# Substitutions in a minibinder against a Streptomyces phosphotransferase domain protein

The binder covered a short helix and neighbouring loops on its target, a surface mixing acidic side chains with exposed hydrophobic ones. The target was an aminoglycoside phosphotransferase domain-containing protein from Streptomyces, possibly just one domain of it.

Target sequence: MNASTHELHVPTYARPVLVQATEPHPGLHVYPTPDEIADPGDTYVWRLGHHSGHVIAKFEQRTQAEDAARALGRVADWTRPAAGIRSDVDPEDVFDALGEFPCLFITDQAS

Starting 80-residue binder: SPKEFSPEEKEELMPILEILKAAFKKGKIDEEAVKEFAKIVKKAGLSEKQQRRNIRKLMAKVGFASPWILKKILKAVKAQ

Co-folded model of the target and the binder:
Amino acid sequence: MNASTHELHVPTYARPVLVQATEPHPGLHVYPTPDEIADPGDTYVWRLGHHSGHVIAKFEQRTQAEDAARALGRVADWTRPAAGIRSDVDPEDVFDALGEFPCLFITDQAS
Amino acid sequence: SPKEFSPEEKEELMPILEILKAAFKKGKIDEEAVKEFAKIVKKAGLSEKQQRRNIRKLMAKVGFASPWILKKILKAVKAQ
């Protein structure tokens, strides 16, 4: 079972940009940060995101992000809407599950 | 035993964490900063559980969250 690619619209300040994405685990997508919104010099250009568009973490390599997505499978049902996951899942459990992967965790602390 | 870093320890740790954040965002690990951070953490005398909790709080304050860097710091504390 390989991860096939699909097109994903990624929001930017100006307009959505198409990227090629994989879905290594249901509800979780891996895709590159569009150049339009990438920080200069940031090597963590591979995003792991929920199907709602929320970014969970950033990685230097696509395979790291895909392996991390599979590791997150035991933490939550990622096919659910983000609001349900946010209500039921402790973000620290997600953070802890990512401990074996060099990454930047994107916390949802603003509300 | 203490449950939190003192204000003086936080003031000492925060600049080092900013250095770690800046390097990590460019794909680099500042190993000297990890060692310096770990030295201060070790001296503070917190339990391992409280070290993790309090380092995570500091990471949140600087907007830097790396589970992998947290593990490197904790490993370095044990190696002191």

All structures and outcomes here were computed, and none was confirmed by experiment. Each variant was made from the running best binder and compared with it.

## p.Leu70Gln

Leu70, in binder helix 4, rested against target Phe95. Replacing it with glutamine was predicted to be neutral, and the starting design stayed. Glutamine still reached Phe95, suggesting that this contact did not require a wholly hydrophobic side chain.

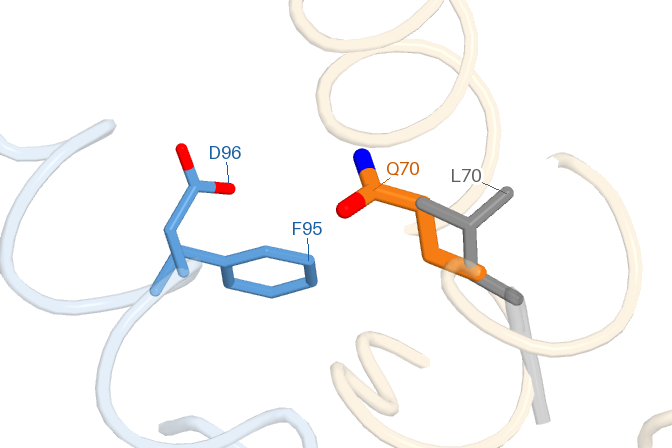
p.Leu70Gln, with the old side chain in gray, the new one in orange, and target Phe95 and Asp96 in blue. Throughout, dashed lines are the polar contacts of just the one model drawn; only those that persist from model to model count as bonds in the text.

## p.Arg56Met

Arg56, in binder helix 3, formed a salt bridge with target Glu92 and lay against Phe95. Methionine was predicted to be deleterious and was dropped. It could not be placed reliably, but an uncharged side chain cannot keep a salt bridge, which may explain the cost.

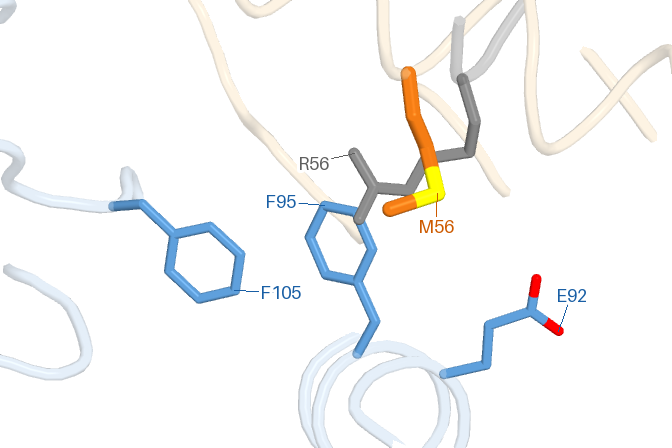
p.Arg56Met beside target Glu92, Phe95 and Phe105.

## p.Arg56Ser

The same arginine, partner to target Glu92 and Phe95, next became serine. The prediction was strongly deleterious. The new geometry was uncertain, though serine plausibly lacked both the charge for Glu92 and the reach for Phe95.

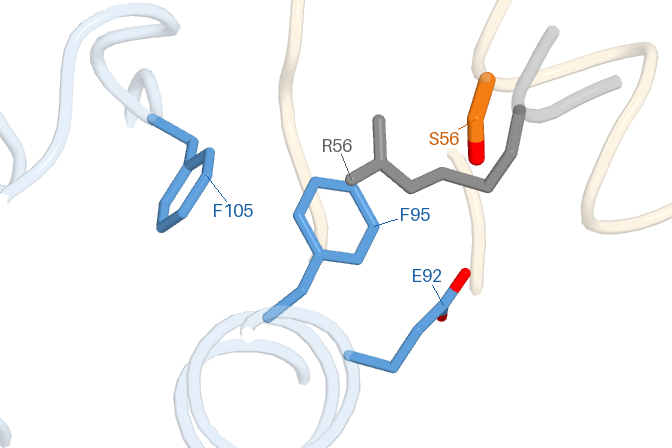
p.Arg56Ser near target Glu92, Phe95 and Phe105.

## p.Ala65Gly

Ala65, in a binder loop, touched target Phe105 and shared a backbone-to-backbone hydrogen bond with it. Glycine was predicted to be strongly beneficial, and this variant became the running best.

The hydrogen bond survived without the packing, and binder Arg52 gained a salt bridge to target Glu92. Removing a side chain that pressed on Phe105 may have let the two backbones settle together more comfortably.

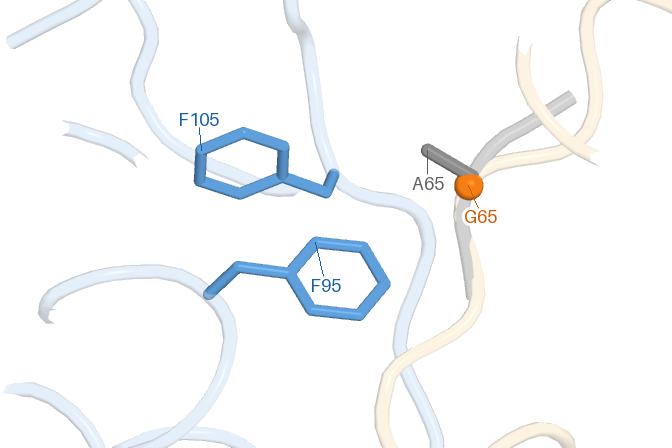
p.Ala65Gly with target Phe95 and Phe105.

## p.Phe24Trp/p.Lys25Tyr/p.Arg56Met

In binder helix 1, Phe24 nestled against target Tyr44, Pro102, Cys103 and Leu104, with a backbone hydrogen bond to Tyr44, while Lys25 only grazed target Thr43 and Tyr44. Binder Arg56 still engaged target Glu92 and Phe95.

Together the substitutions were predicted to be strongly deleterious, and none of the new side chains had a dependable position. Methionine had already been unfavorable alone, but the share of the two aromatic substitutions remained unknown.

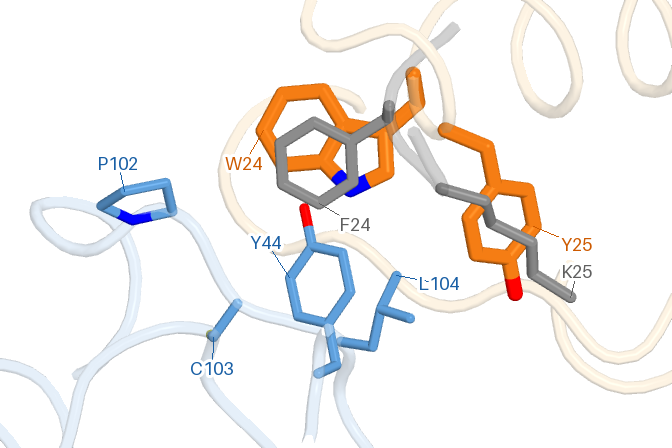
p.Phe24Trp/p.Lys25Tyr with target Tyr44, Pro102, Cys103 and Leu104.

## p.Glu31Gln

Glu31, in binder helix 2, had no lasting contact with the target. Glutamine came out neutral in the prediction and was not kept. Binder Lys25 picked up a contact with target Leu104, but position 31 stayed off the interface, probably explaining why its charge mattered little.

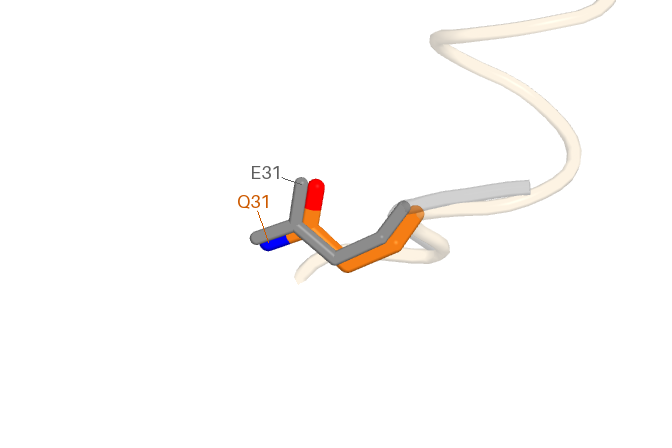
p.Glu31Gln, with no target residue close enough to draw.

## p.Met14Glu/p.Lys57Arg/p.Trp68Gln

Binder Met14 (helix 1) and Lys57 (helix 3) made no persistent target contacts, whereas Trp68 (helix 4) covered target Glu100, Phe101 and Pro102. A strongly deleterious effect was predicted for the combination.

Gln68 touched only Pro102, the other new residues remained off the interface, and binder Phe24 lost its hydrogen bond to target Tyr44. Reduced coverage of the target loop was a plausible cause, although this variant did not isolate it.

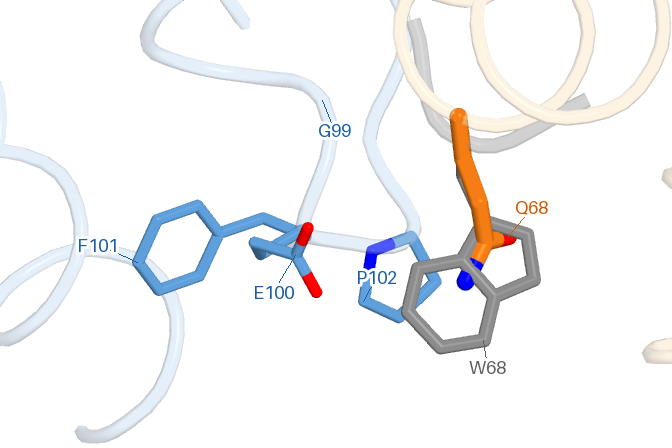
p.Trp68Gln beside target Gly99, Glu100, Phe101 and Pro102.

## p.Arg56Tyr

Binder Arg56 leaned on target Glu92 and Phe95 while pairing with the glutamate's charge. Tyrosine was predicted to be strongly deleterious. It touched both residues but made no salt bridge, and binder Lys71 lost contact with target Gly99. Taken with methionine and serine, this suggested that packing could not replace positive charge here.

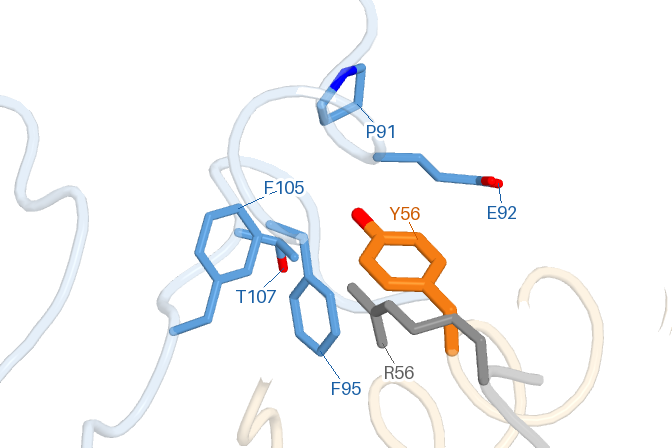
p.Arg56Tyr among target Pro91, Glu92, Phe95, Phe105 and Thr107.

## p.Trp68Arg

Binder Trp68, lying across target Glu100, Phe101 and Pro102, was exchanged for arginine. This was predicted to be strongly deleterious, leaving p.Ala65Gly as the running best. No reliable placement emerged, so contacts could not explain the result, but a flexible charged chain may have been a poor replacement for the broad ring.

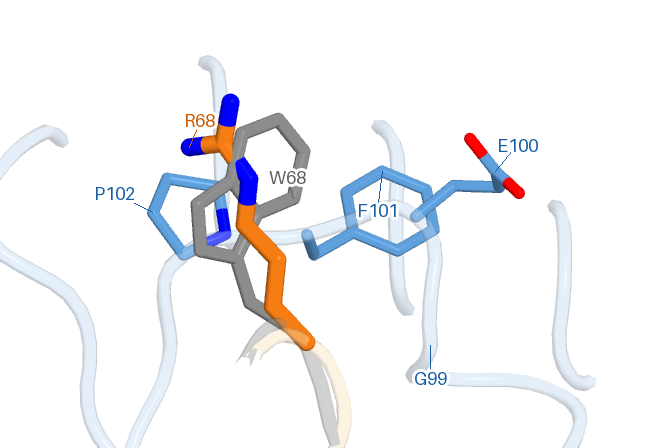
p.Trp68Arg with target Gly99, Glu100, Phe101 and Pro102.

## p.Phe24Tyr/p.Trp68Gln/p.Leu70His

Binder Phe24 contacted target Tyr44 and Pro102 through Leu104, binder Trp68 covered target Glu100 through Pro102, and binder Leu70 met target Phe95. The combination was predicted to be beneficial, and all three substitutions entered the running best.

Tyr24 hydrogen-bonded to the backbone of target Cys103 and touched Leu104, while Gln68 retained only Pro102 and His70 stayed on Phe95. Binder Arg52 traded its salt bridge with target Glu92 for one with Asp93 and a hydrogen bond to the Glu92 backbone, and binder Arg56 reached target Pro91. The new polar contacts may have offset the lost tryptophan, but no single substitution could be credited.

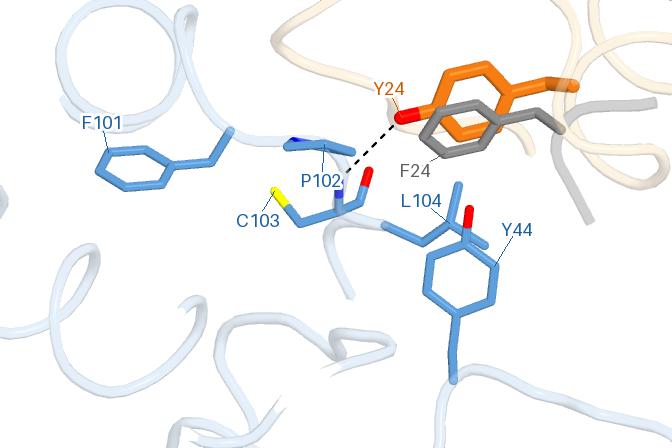
p.Phe24Tyr with target Tyr44 and Phe101 through Leu104.

## p.Pro67Ser

Pro67, in binder helix 4, sat among target Phe95, Leu98 and Cys103. The prediction for serine was strongly deleterious.

Serine hydrogen-bonded to the backbones of target Phe95 and Gly99 but lost Cys103. Binder Tyr24 gained contacts with target Tyr44, while binder Arg52 let go of target Glu92 and Asp93. Extra hydrogen bonds apparently did not make up for proline's rigid, nonpolar ring.

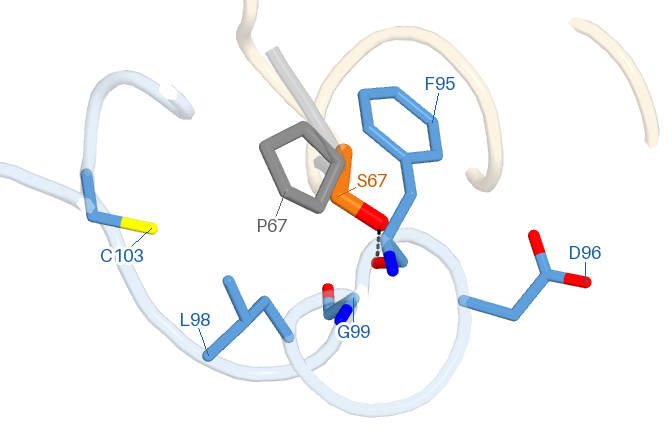
p.Pro67Ser among target Phe95, Asp96, Leu98, Gly99 and Cys103.

## p.Gly65Glu

Binder Gly65 met target Phe105 only through their backbone hydrogen bond. Glutamate was predicted to be neutral and was not carried forward. It kept that bond and added one to target Thr107, while binder Arg52 lost target Glu92 and Asp93. Gains and losses may have cancelled, and unlike alanine, glutamate did not press on Phe105.

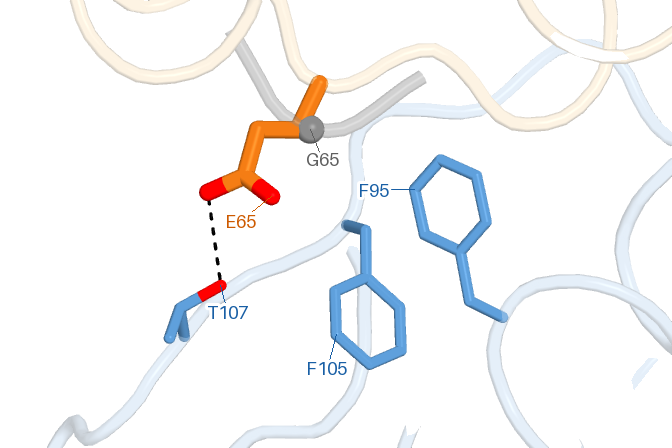
p.Gly65Glu near target Phe95, Phe105 and Thr107.

## p.His70Arg

Binder His70 touched just target Phe95. Arginine was predicted to be beneficial here and joined the running best.

It kept Phe95, formed salt bridges with target Glu92 and Asp96, and hydrogen-bonded to the Glu92 backbone. Binder Met59 also reached Phe95, although binder Arg52 gave up its bonds to target Asp93 and the Glu92 backbone. Arginine probably suited this helix because its long chain could lie along the ring while its charged tip met the acids.

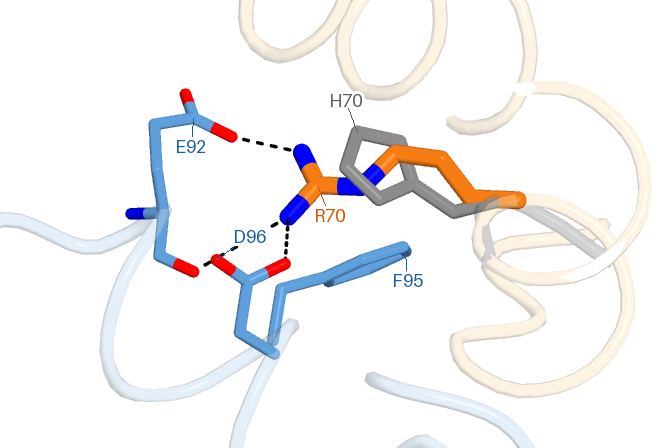
p.His70Arg with target Glu92, Phe95 and Asp96.

## p.Gly65Ser/p.Arg70Met/p.Gln80Leu

Binder Gly65 bonded to target Phe105, binder Arg70 engaged target Glu92, Phe95 and Asp96, and the binder's terminal Gln80 had no stable target partner. Changing all three was predicted to be deleterious.

Ser65 kept the backbone bond and pressed on Phe105, Met70 retained only Phe95, and Leu80 stayed off the interface. The lost salt bridges were a likely contributor, though their effect could not be separated from the other changes.

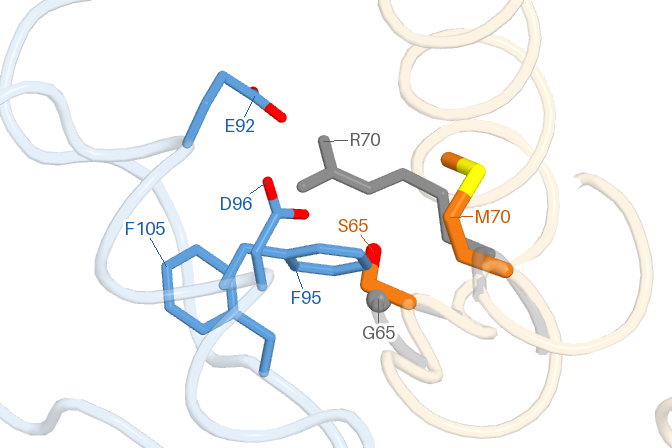
p.Gly65Ser/p.Arg70Met with target Glu92, Phe95, Asp96 and Phe105.

## p.Pro67Trp

Binder Pro67 now touched target Phe95, Leu98, Cys103 and Phe105. A strongly deleterious effect was predicted for tryptophan. It lost Cys103, as did binder Tyr24, and the salt bridge from binder Arg52 to target Asp96 disappeared. The bulky ring may have pushed neighbouring contacts apart.

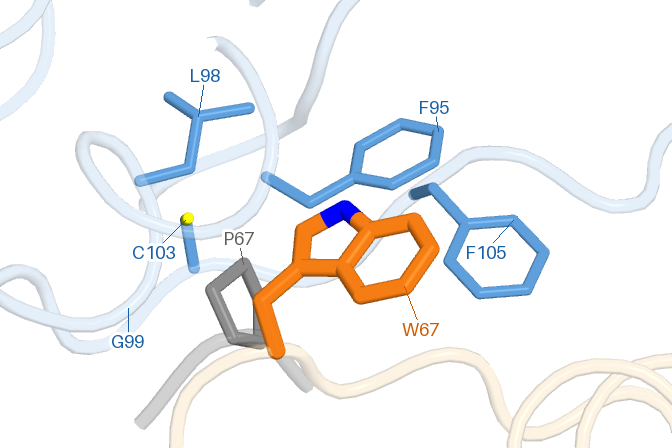
p.Pro67Trp among target Phe95, Leu98, Gly99, Cys103 and Phe105.

## p.Gly65Phe

Binder Gly65, with its backbone bond to target Phe105, became phenylalanine. The substitution was predicted to be deleterious and was not kept. The bond persisted, and the ring lay against target Phe95 and Phe105. As with alanine, crowding Phe105 from this position seemed to cost more than it offered.

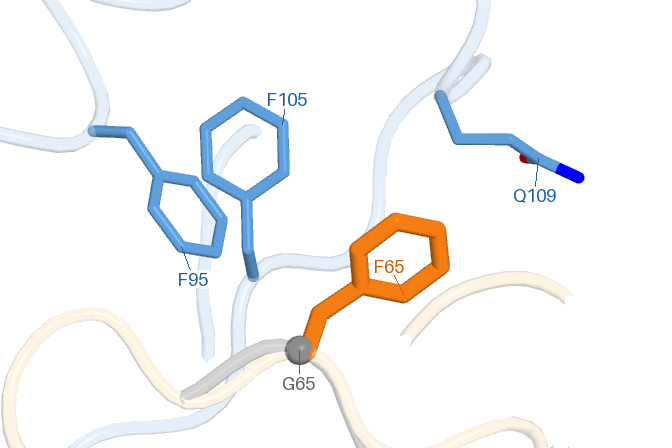
p.Gly65Phe beside target Phe95, Phe105 and Gln109.

## The final design and what the predictions favored

The overall best design carried p.Phe24Tyr/p.Ala65Gly/p.Trp68Gln/p.Leu70Arg. It was predicted to be far better than the start, with a confidently modelled interface.

Final sequence: SPKEFSPEEKEELMPILEILKAAYKKGKIDEEAVKEFAKIVKKAGLSEKQQRRNIRKLMAKVGFGSPQIRKKILKAVKAQ

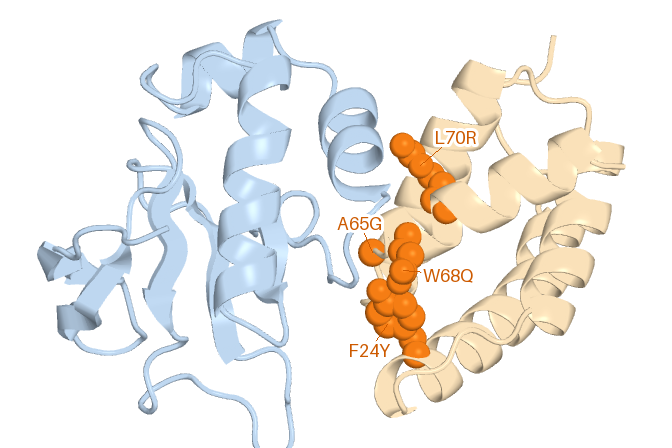
The final complex, with the target in pale blue, the binder in pale orange and side chains that differ from the start as orange spheres.

Against the target helix, the predictions favored long, positively charged side chains. Binder Arg56 and Arg70 both covered target Phe95 and paired with Glu92, while Arg70 and binder Arg52 paired with target Asp96. In the hydrophobic patch of target Phe95, Leu98, Cys103 and Phe105, they favored a compact proline at binder position 67. Glycine suited the backbone pairing at position 65, where glutamate was also tolerated.

Along the target loops, binder Tyr24 supplied an aromatic ring for target Tyr44 and Leu104 and a hydrogen bond to Cys103, though it was tested only in combination. Binder Met59, Phe64 and Lys71 also made contacts but were never varied.

The predictions argued against removing the charge at binder position 56 and probably 70, replacing Pro67 with a small polar or bulky residue, and crowding target Phe105 from position 65. They also suggested caution at position 68, where tryptophan was given up without an overall cost only alongside substitutions at 24 and 70.